# Editing a nanobody against a GntR-type helix-turn-helix protein

The nanobody covered a surface of helices flanked by loops from both ends of the target, an HTH gntR-type domain-containing protein from Actinomycetes. Exposed leucines and a phenylalanine lay there among charged arginines and glutamates.

Target sequence: MGEIDLDGPEPLFEQVAAAITRRIAAGTYQVGRRIPAVRAIADEFGVSQSTAEAAVRLLRERGLTRATHGRGTFVIAKPEEPAADA

Starting nanobody: ELQLVESGGGLVQAGGSLTVSCAASGFTFSTGYSGWSRQAPGKERELVAAILPGGYLVYADTVKGRFTISRDNAKNTLYLQMNSLKPEDTAMYYCAAMLSPGGRYDPNYYTYWGQGTQVTVSG

Folding the sequences together gives this model.
């Protein structure tokens, strides 16, 4: 809930995807392990199932996760932090 | 109109280096997703490297340690520095950006692709 600005202009599905990305980068969801199912994501963030589905699709297309038919969505890459000098 | 134009591809010897570039017009790279994918003949397009919102970097395992993605926001240009090139890196390299122009509840986004630049690694 605190990771999402429900009153802000940024699309909710982007905010959900960003939150999950931060969790993967922090090691909360490790490479080779599942992220929560779409329904659980929707419940946690207080967003529609359609919004949670879009966030999961975005994570997959950005190369962070892979869906496995019938077995959930698994983390396949850990994002690297950018160089601090910029 | 929104455009992505890749350049810098060519023929290079194995072990060599090459930088490819992607210039954007009609939008700015500065805060969104942008990245490089590649496709070899008869293969599916695969993600090579990307810069995510928040500045996080993603690399395919096959290129990690050899390729570096970067972005120059003043020039609105995305780069891929490719070192220690192998014949397996031979592919058409495509620049991509994702835009989400809709409002707060709109789950739609659009991926824009360039025309690609060919990288061929011999030897």

All structures and binding effects were computed rather than measured, and may be mistaken. Numbering runs sequentially along each chain, not by an antibody scheme. Edits always concern the binder, and each variant was compared with the template, the best design up to that point.

## Variant 1

In p.Tyr33Asn/p.Tyr59Ala/p.Ser100Thr, the replaced tyrosines had rested on target Arg62 and Glu80, respectively, while the serine had touched target Phe13 and hydrogen-bonded to Glu14. The variant was predicted to bind much more weakly. No reliable complex emerged, possibly because aromatic packing was lost in both CDR1 and CDR2.

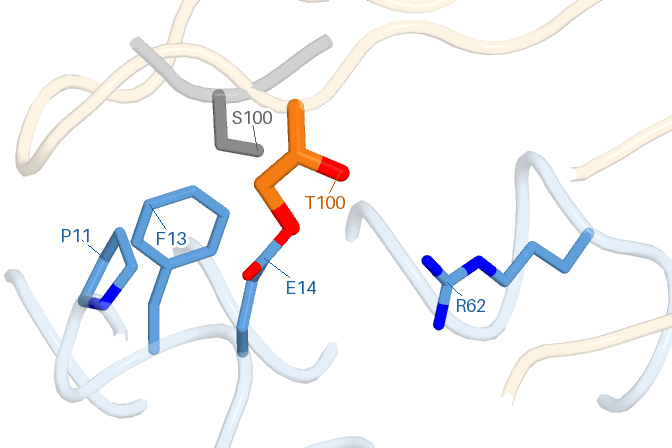
The edit p.Ser100Thr, old side chain gray and new orange, with target Pro11, Phe13, Glu14 and Arg62 in blue. Dashes in these pictures mark polar contacts in a single prediction; some don't hold up in repeat predictions, and the text doesn't count them.

## Variant 2

The edits p.Gly54Ser/p.Leu57Met/p.Ser100Asn/p.Tyr105His replaced that same serine, a glycine grazing target Pro82, a leucine backbone-bonded to target Glu80 and a tyrosine lying against target Leu12. The modelled interaction got far weaker. The binder's placement was uncertain, leaving no contacts to explain why.

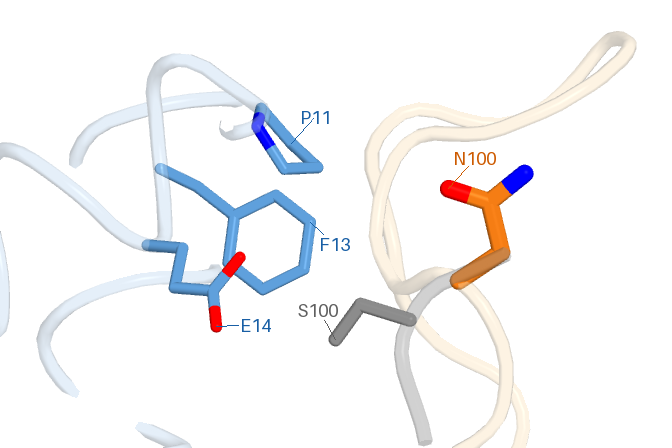
The edit p.Ser100Asn beside target Pro11, Phe13 and Glu14.

## Variant 3

Next came p.Gly55Asn/p.Tyr56Arg/p.Gly103Ile/p.Asn108Leu. Binder Tyr56 had nestled among target Thr21, Arg22, Ala25, Pro79 and Glu81, whereas the others had scarcely reached the surface. The set was predicted to impair binding severely. No dependable arrangement was found; arginine may have fitted poorly where a ring had lain beside positively charged target Arg22.

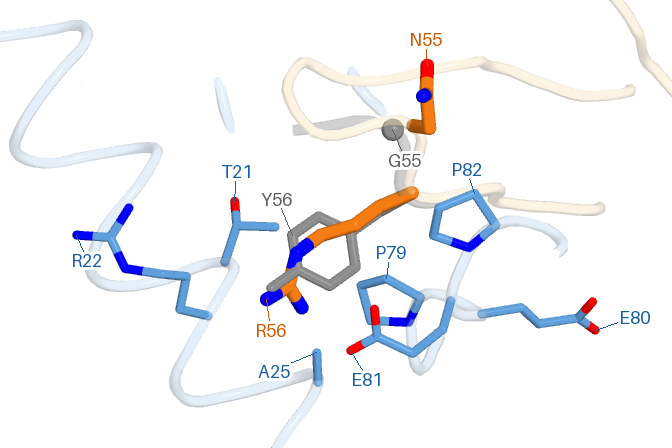
The edits p.Tyr56Arg/p.Gly55Asn, overlaid on the template's pose, near target Thr21, Arg22, Ala25 and Pro79.

## Variant 4

The edits p.Arg104Tyr/p.Pro107Gly/p.Asn108Asp all fell in CDR3. The arginine had hydrogen-bonded to the target backbone at Leu6 and Leu12, the proline's backbone had bonded to target Arg57, and the asparagine had brushed target Phe13. This variant came out far behind in the prediction. It had no trustworthy pose, perhaps partly because glycine loosened a loop that proline had stiffened.

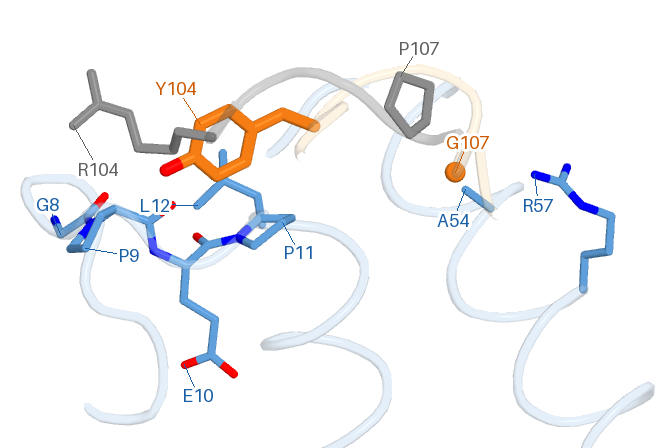
The edits p.Arg104Tyr/p.Pro107Gly, overlaid on the template's pose, near target Pro11, Leu12, Ala54 and Arg57.

## Variant 5

With p.Leu52Lys/p.Gly55Leu/p.Arg104Asn, the CDR3 arginine changed alongside a leucine touching target Arg62 and Leu64 and a glycine skimming target Glu80 and Pro82. Binding was predicted to weaken greatly. The complex was unresolved, but lysine would plausibly suit neither the positive nor the nonpolar neighbour of the old leucine.

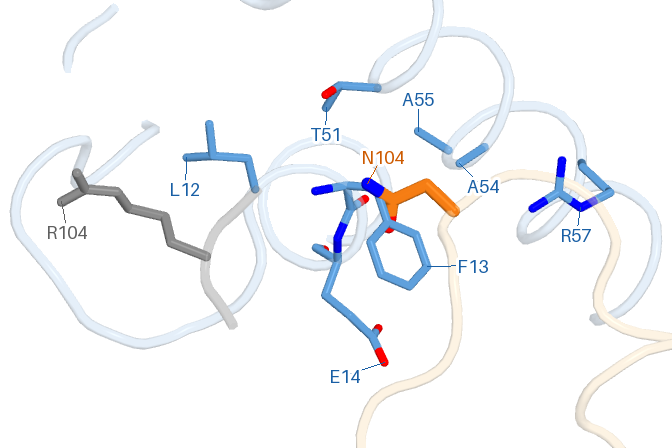
The edit p.Arg104Asn, overlaid on the template's pose, with target Leu12, Phe13, Thr51 and Ala54.

## Variant 6

Before p.Pro53Glu/p.Gly103Phe/p.Arg104Ser, the proline had leaned on target Arg62, the glycine had just reached target Pro11, and the arginine had held the target's N-terminal loop. The modelled interaction became much weaker. No clear docking remained, conceivably because serine was too short for that loop or phenylalanine crowded it.

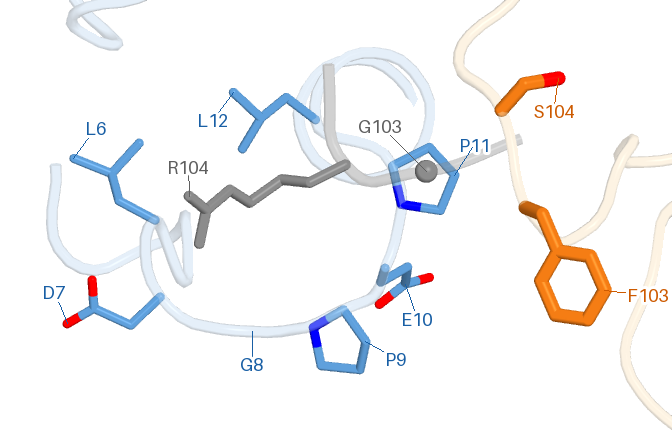
The edits p.Arg104Ser/p.Gly103Phe, overlaid on the template's pose, along target Leu6 through Leu12.

## Variant 7

The set p.Leu52Lys/p.Gly55Val/p.Ser100Phe/p.Tyr105Phe altered a peripheral glycine and side chains that had met target Arg62, Leu64 and Leu12 through Glu14. It was predicted to impair binding heavily. Without a credible pose the cause stayed open, although phenylalanine could not have reproduced the serine's hydroxyl chemistry.

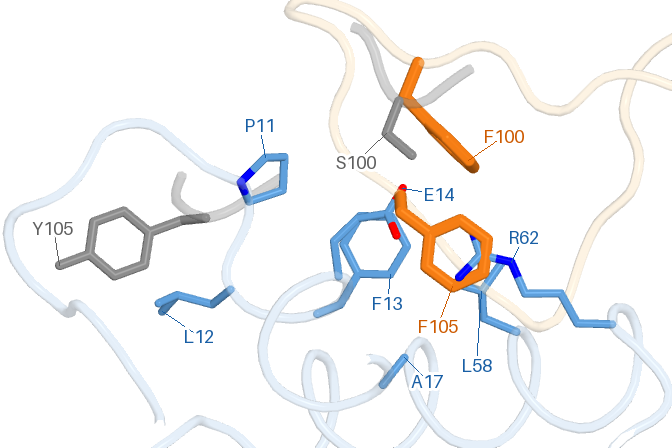
The edits p.Ser100Phe/p.Tyr105Phe, overlaid on the template's pose, near target Leu12, Phe13 and Glu14.

## Variant 8

In p.Ser100Gly/p.Arg104Gln/p.Asn108Thr, the hydrogen-bond partners of target Glu14 and Leu6 were replaced, along with the asparagine near target Phe13. The prediction put this variant far behind. The binder could not be placed reliably, which may reflect poorer anchoring of CDR3.

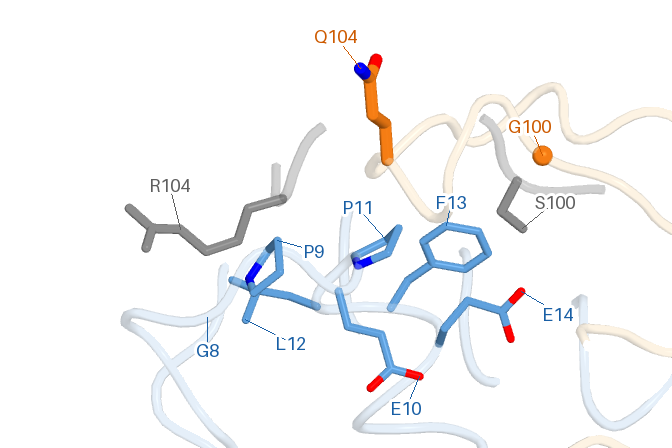
The edits p.Arg104Gln/p.Ser100Gly, overlaid on the template's pose, along target Gly8 through Glu14.

## Variant 9

The edits were p.Tyr33Trp/p.Arg104Met/p.Asp106Ser/p.Tyr109Phe. Binder Tyr33 had covered target Arg62, the arginine had held the N-terminal loop, and the aspartate had grazed target Pro11 and Phe13. Binder Tyr109 had contacted target Phe13 and Leu58 and hydrogen-bonded to Glu61. The variant was predicted to bind more tightly and became the template.

Tryptophan still lay against target Arg62 and added a hydrogen bond to its backbone, although binder Leu52 lost touch with that residue. Phenylalanine gave up the bond to target Glu61 but kept the ring's packing and reached target Arg57. Methionine touched target Leu6, Pro11 and Leu12, retaining the backbone bond to Leu12, while serine stayed marginal. The new rings plausibly helped, but no edit was isolated.

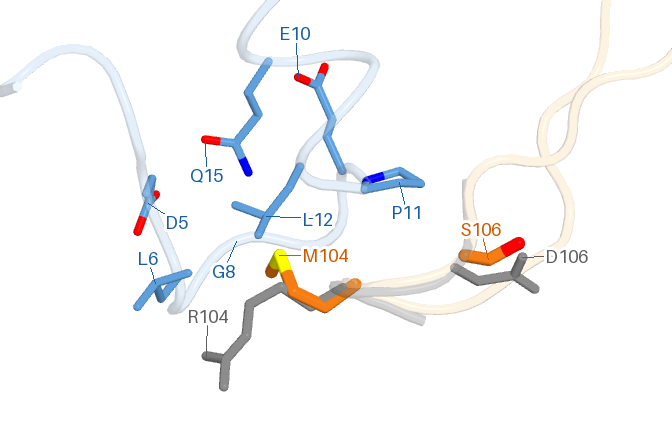
The edits p.Arg104Met/p.Asp106Ser beside target Leu6, Pro11 and Leu12.

## Variant 10

The set p.Trp33Glu/p.Val58Ile/p.Met98Tyr/p.Phe109Gln replaced both new rings, a valine against target Pro79 and a methionine across target Glu61 and Arg62. It was predicted to weaken binding sharply. No convincing complex formed; polar side chains probably substituted poorly for the broad rings over target Arg62, Phe13 and Leu58.

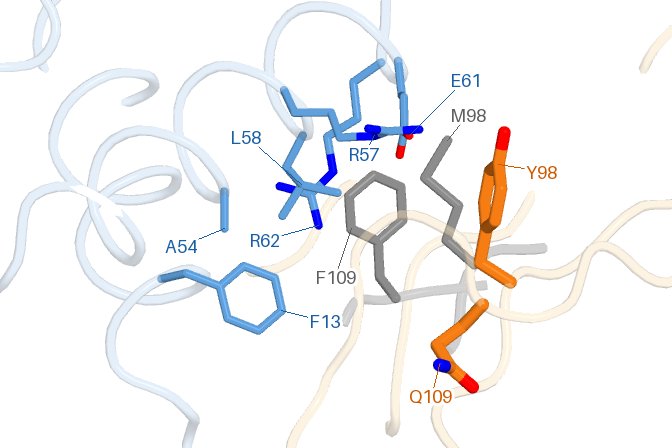
The edits p.Phe109Gln/p.Met98Tyr with target Phe13, Leu58, Glu61 and Arg62.

## Variant 11

Before p.Leu57Val/p.Tyr59Arg/p.Pro107Ala/p.Asn108Ser, the leucine and tyrosine had engaged target Glu80, the proline had bonded to target Arg57, and the asparagine had skirted target Phe13. Predicted binding was essentially unchanged, and the template was kept. Valine and alanine preserved the backbone hydrogen bonds, which need no particular side chain. Arginine formed a salt bridge with target Glu80, perhaps merely compensating for the tyrosine's packing.

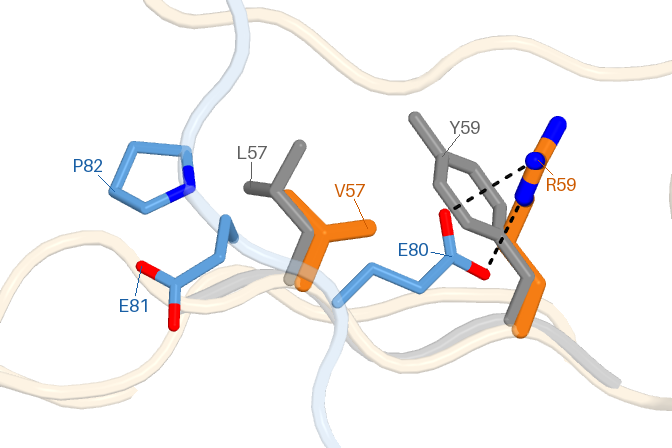
The edits p.Leu57Val/p.Tyr59Arg beside target Glu80, Glu81 and Pro82.

## Variant 12

The edits p.Trp33Gln/p.Leu57His/p.Pro107Trp/p.Phe109Glu changed the rings over target Arg62 and Phe13 and the residues whose backbones bonded to target Glu80 and Arg57. Much weaker binding was predicted. The pose was doubtful; losing those rings and bringing negative charge toward target Glu61 were both plausible causes.

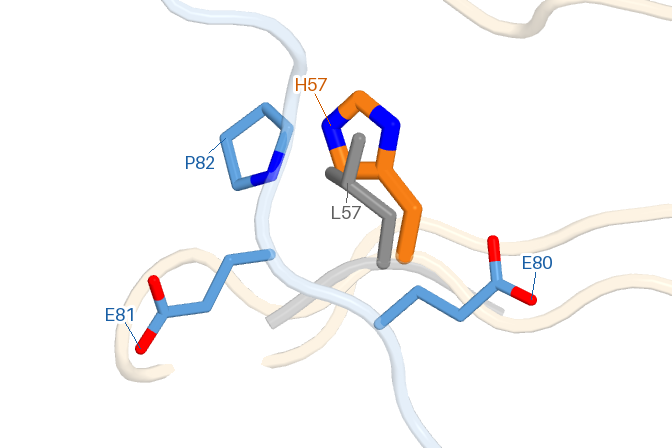
The edit p.Leu57His beside target Glu80, Glu81 and Pro82.

## Variant 13

In p.Gly55His/p.Met98Tyr/p.Ser100His, the old residues had respectively skimmed target Glu80 and Pro82, spanned Glu61 and Arg62, and engaged Phe13 and Glu14. The modelled interaction got far weaker. Binder His55 now met target Pro82, the tyrosine lay on target Phe13, and binder His100 touched target Pro11 and Phe13. Despite some new packing elsewhere, hydrogen bonds to target Glu14, Arg57 and Arg62 disappeared, suggesting that added bulk had shifted the interface.

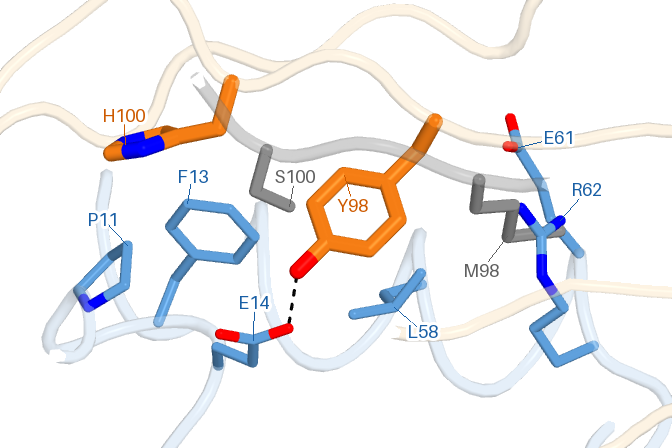
The edits p.Met98Tyr/p.Ser100His with target Pro11, Phe13, Glu14, Glu61 and Arg62.

## Variant 14

The set p.Trp33Ser/p.Met104Arg/p.Ser106Asp/p.Phe109Tyr removed the ring on target Arg62 and restored the original residues facing target Leu12, Phe13 and Glu61. It came out far behind in the prediction, with no well-defined complex. Because only binder Ser33 distinguished it from the starting nanobody, a large aromatic side chain there seemed important.

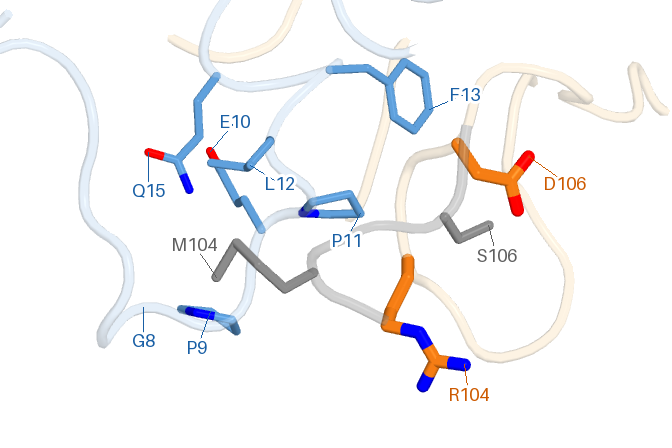
The edits p.Met104Arg/p.Ser106Asp, overlaid on the template's pose, along target Gly8 through Phe13.

## Variant 15

With p.Gly55Met/p.Tyr56Phe/p.Ser100Arg/p.Met104Ile, changes reached the glycine near target Pro82, the tyrosine between target Arg22 and Pro79, and the partners of target Glu14 and Leu12. The variant was predicted to bind far more weakly. Its contacts could not be established, though a long arginine may have overfilled the serine's space.

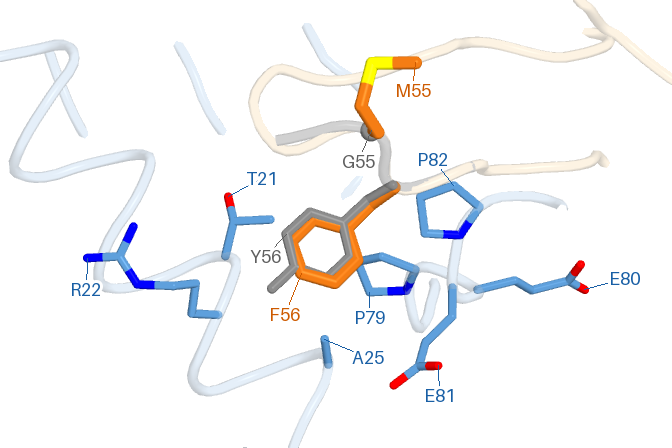
The edits p.Tyr56Phe/p.Gly55Met near target Thr21, Arg22, Ala25 and Pro79.

## Variant 16

Before p.Val58Leu/p.Met104Arg/p.Pro107Val, the valine had touched target Pro79, the methionine had lain along target Leu6, Pro11 and Leu12, and the proline had bonded to target Arg57. These edits were predicted to strengthen binding and were carried forward.

The longer leucine reached target Leu64 as well as Pro79. Arginine, a versatile hydrogen-bond donor, engaged the target backbone at Leu6, Asp7 and Gly8. Binder Val107 kept the backbone bond and added contact with target Ala54. Fuller nonpolar packing and a better grip on the loop may both have contributed.

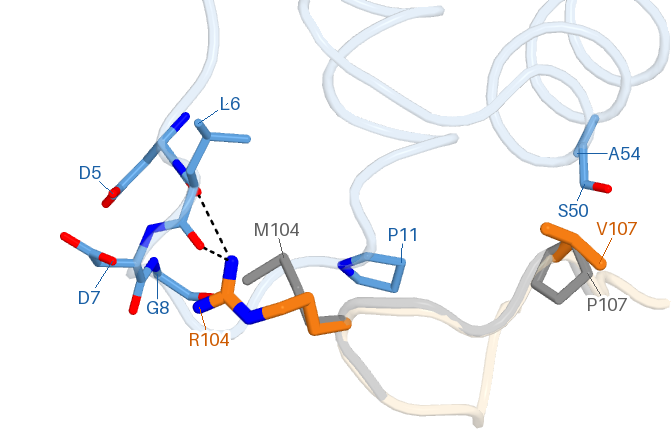
The edits p.Met104Arg/p.Pro107Val with target Leu6, Asp7, Gly8 and Ala54.

## Variant 17

The edits p.Thr28Ala/p.Met98Ile/p.Tyr105Asp replaced a threonine without lasting target contact, the methionine across target Glu61 and Arg62, and the tyrosine on target Leu12. The modelled interaction got stronger, making this the template.

Isoleucine kept the methionine's partners, alanine stayed clear, and aspartate only brushed target Leu12. Elsewhere, binder Val107 reached target Ser50 and binder Thr111 hydrogen-bonded to target Glu61. The edited residues' own contacts did not explain the gain; CDR3 may have settled differently.

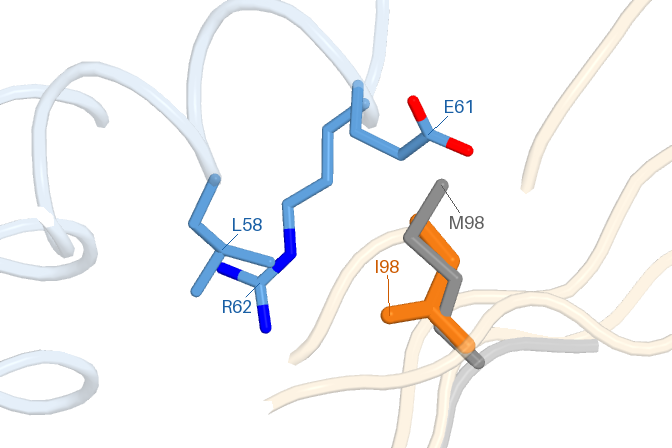
The edit p.Met98Ile beside target Leu58, Glu61 and Arg62.

## Variant 18

The set p.Pro53Asp/p.Arg104Tyr/p.Val107Gly/p.Phe109Tyr altered residues lying against target Arg62, Leu12, Ala54 and Phe13, respectively. It was predicted to impair binding greatly.

Binder Asp53 formed a salt bridge with target Arg62, and binder Asp105 bonded to target Thr51. However, binder Tyr104 lost the arginine's hydrogen bonds, glycine left target Ser50 and Ala54 uncovered, and packing on target Phe13, Glu14 and Thr21 fell away. The new polar contacts apparently could not repay those losses.

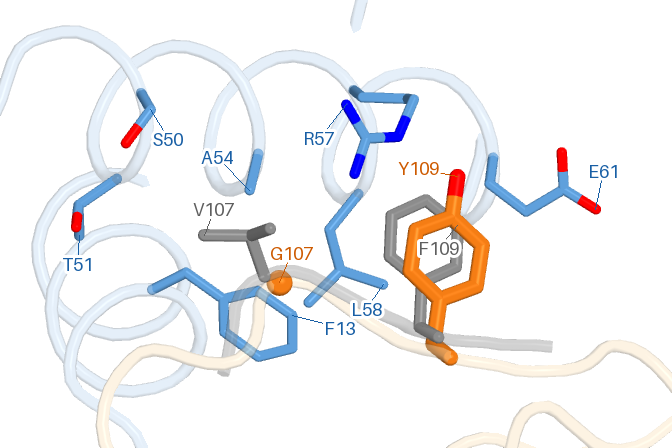
The edits p.Phe109Tyr/p.Val107Gly with target Phe13, Ser50, Ala54, Arg57 and Glu61.

## Variant 19

Before p.Leu58Val/p.Ile98Arg/p.Phe109Tyr, the leucine had bridged target Leu64 and Pro79, the isoleucine had covered target Glu61 and Arg62, and the ring had sat among target Phe13, Arg57, Leu58 and Glu61. The variant came out far behind in the prediction.

Target Glu61 gained a salt bridge from arginine and a hydrogen bond from tyrosine, but lost its bond to binder Thr111. Valine fell short of target Leu64. The arginine also approached target Arg62, whose backbone bond to binder Trp33 vanished, so charge repulsion probably contributed.

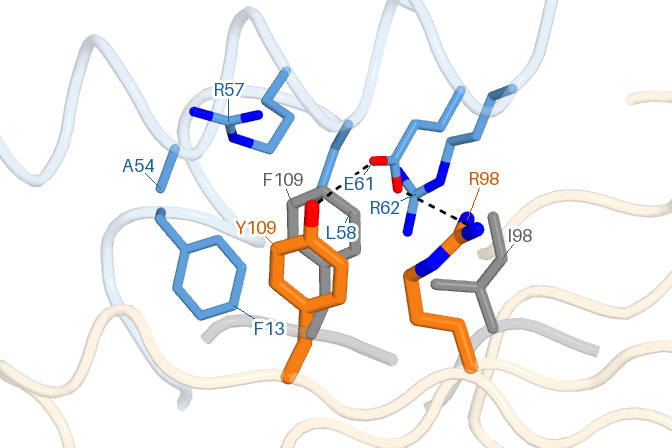
The edits p.Phe109Tyr/p.Ile98Arg with target Phe13, Arg57, Leu58, Glu61 and Arg62.

## The resulting design

Variant 17 was the best overall and was predicted to bind far more tightly than the starting nanobody, with a confidently modelled interface. It carried p.Thr28Ala/p.Tyr33Trp/p.Val58Leu/p.Met98Ile/p.Tyr105Asp/p.Asp106Ser/p.Pro107Val/p.Tyr109Phe.

Final sequence: ELQLVESGGGLVQAGGSLTVSCAASGFAFSTGWSGWSRQAPGKERELVAAILPGGYLLYADTVKGRFTISRDNAKNTLYLQMNSLKPEDTAMYYCAAILSPGGRDSVNFYTYWGQGTQVTVSG

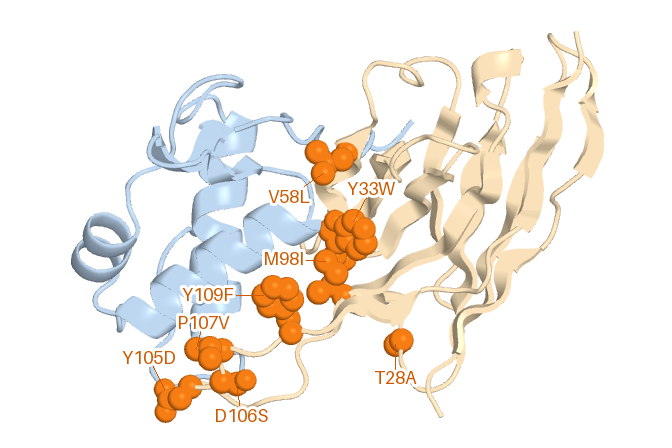
The final complex, with the target pale blue, the binder pale orange and side chains differing from the start as orange spheres.

## What the target wants from a binder

Because edits came in groups, individual preferences remained inferences. At the centre, the predictions favored aromatic and aliphatic side chains: binder Trp33 on target Arg62, binder Phe109 on target Phe13 and Leu58, and binder Ile98 across target Glu61 and Arg62. Around them, they favored binder Tyr56 between target Arg22 and Pro79, with nonpolar binder Leu52 and Leu58 on target Leu64 and binder Val107 on target Ala54. The preferred polar anchors were small binder Ser100 at target Glu14 and long binder Arg104 at the target's N-terminal backbone, although methionine was accommodated in the latter position.

The predictions disfavored sets that removed the rings at binder positions 33 or 109, replaced binder Ser100, put glycine at binder position 107, or brought tyrosine or arginine to binder position 98. Although this surface was rich in charges, no variant that gained a salt bridge was predicted to bind more tightly.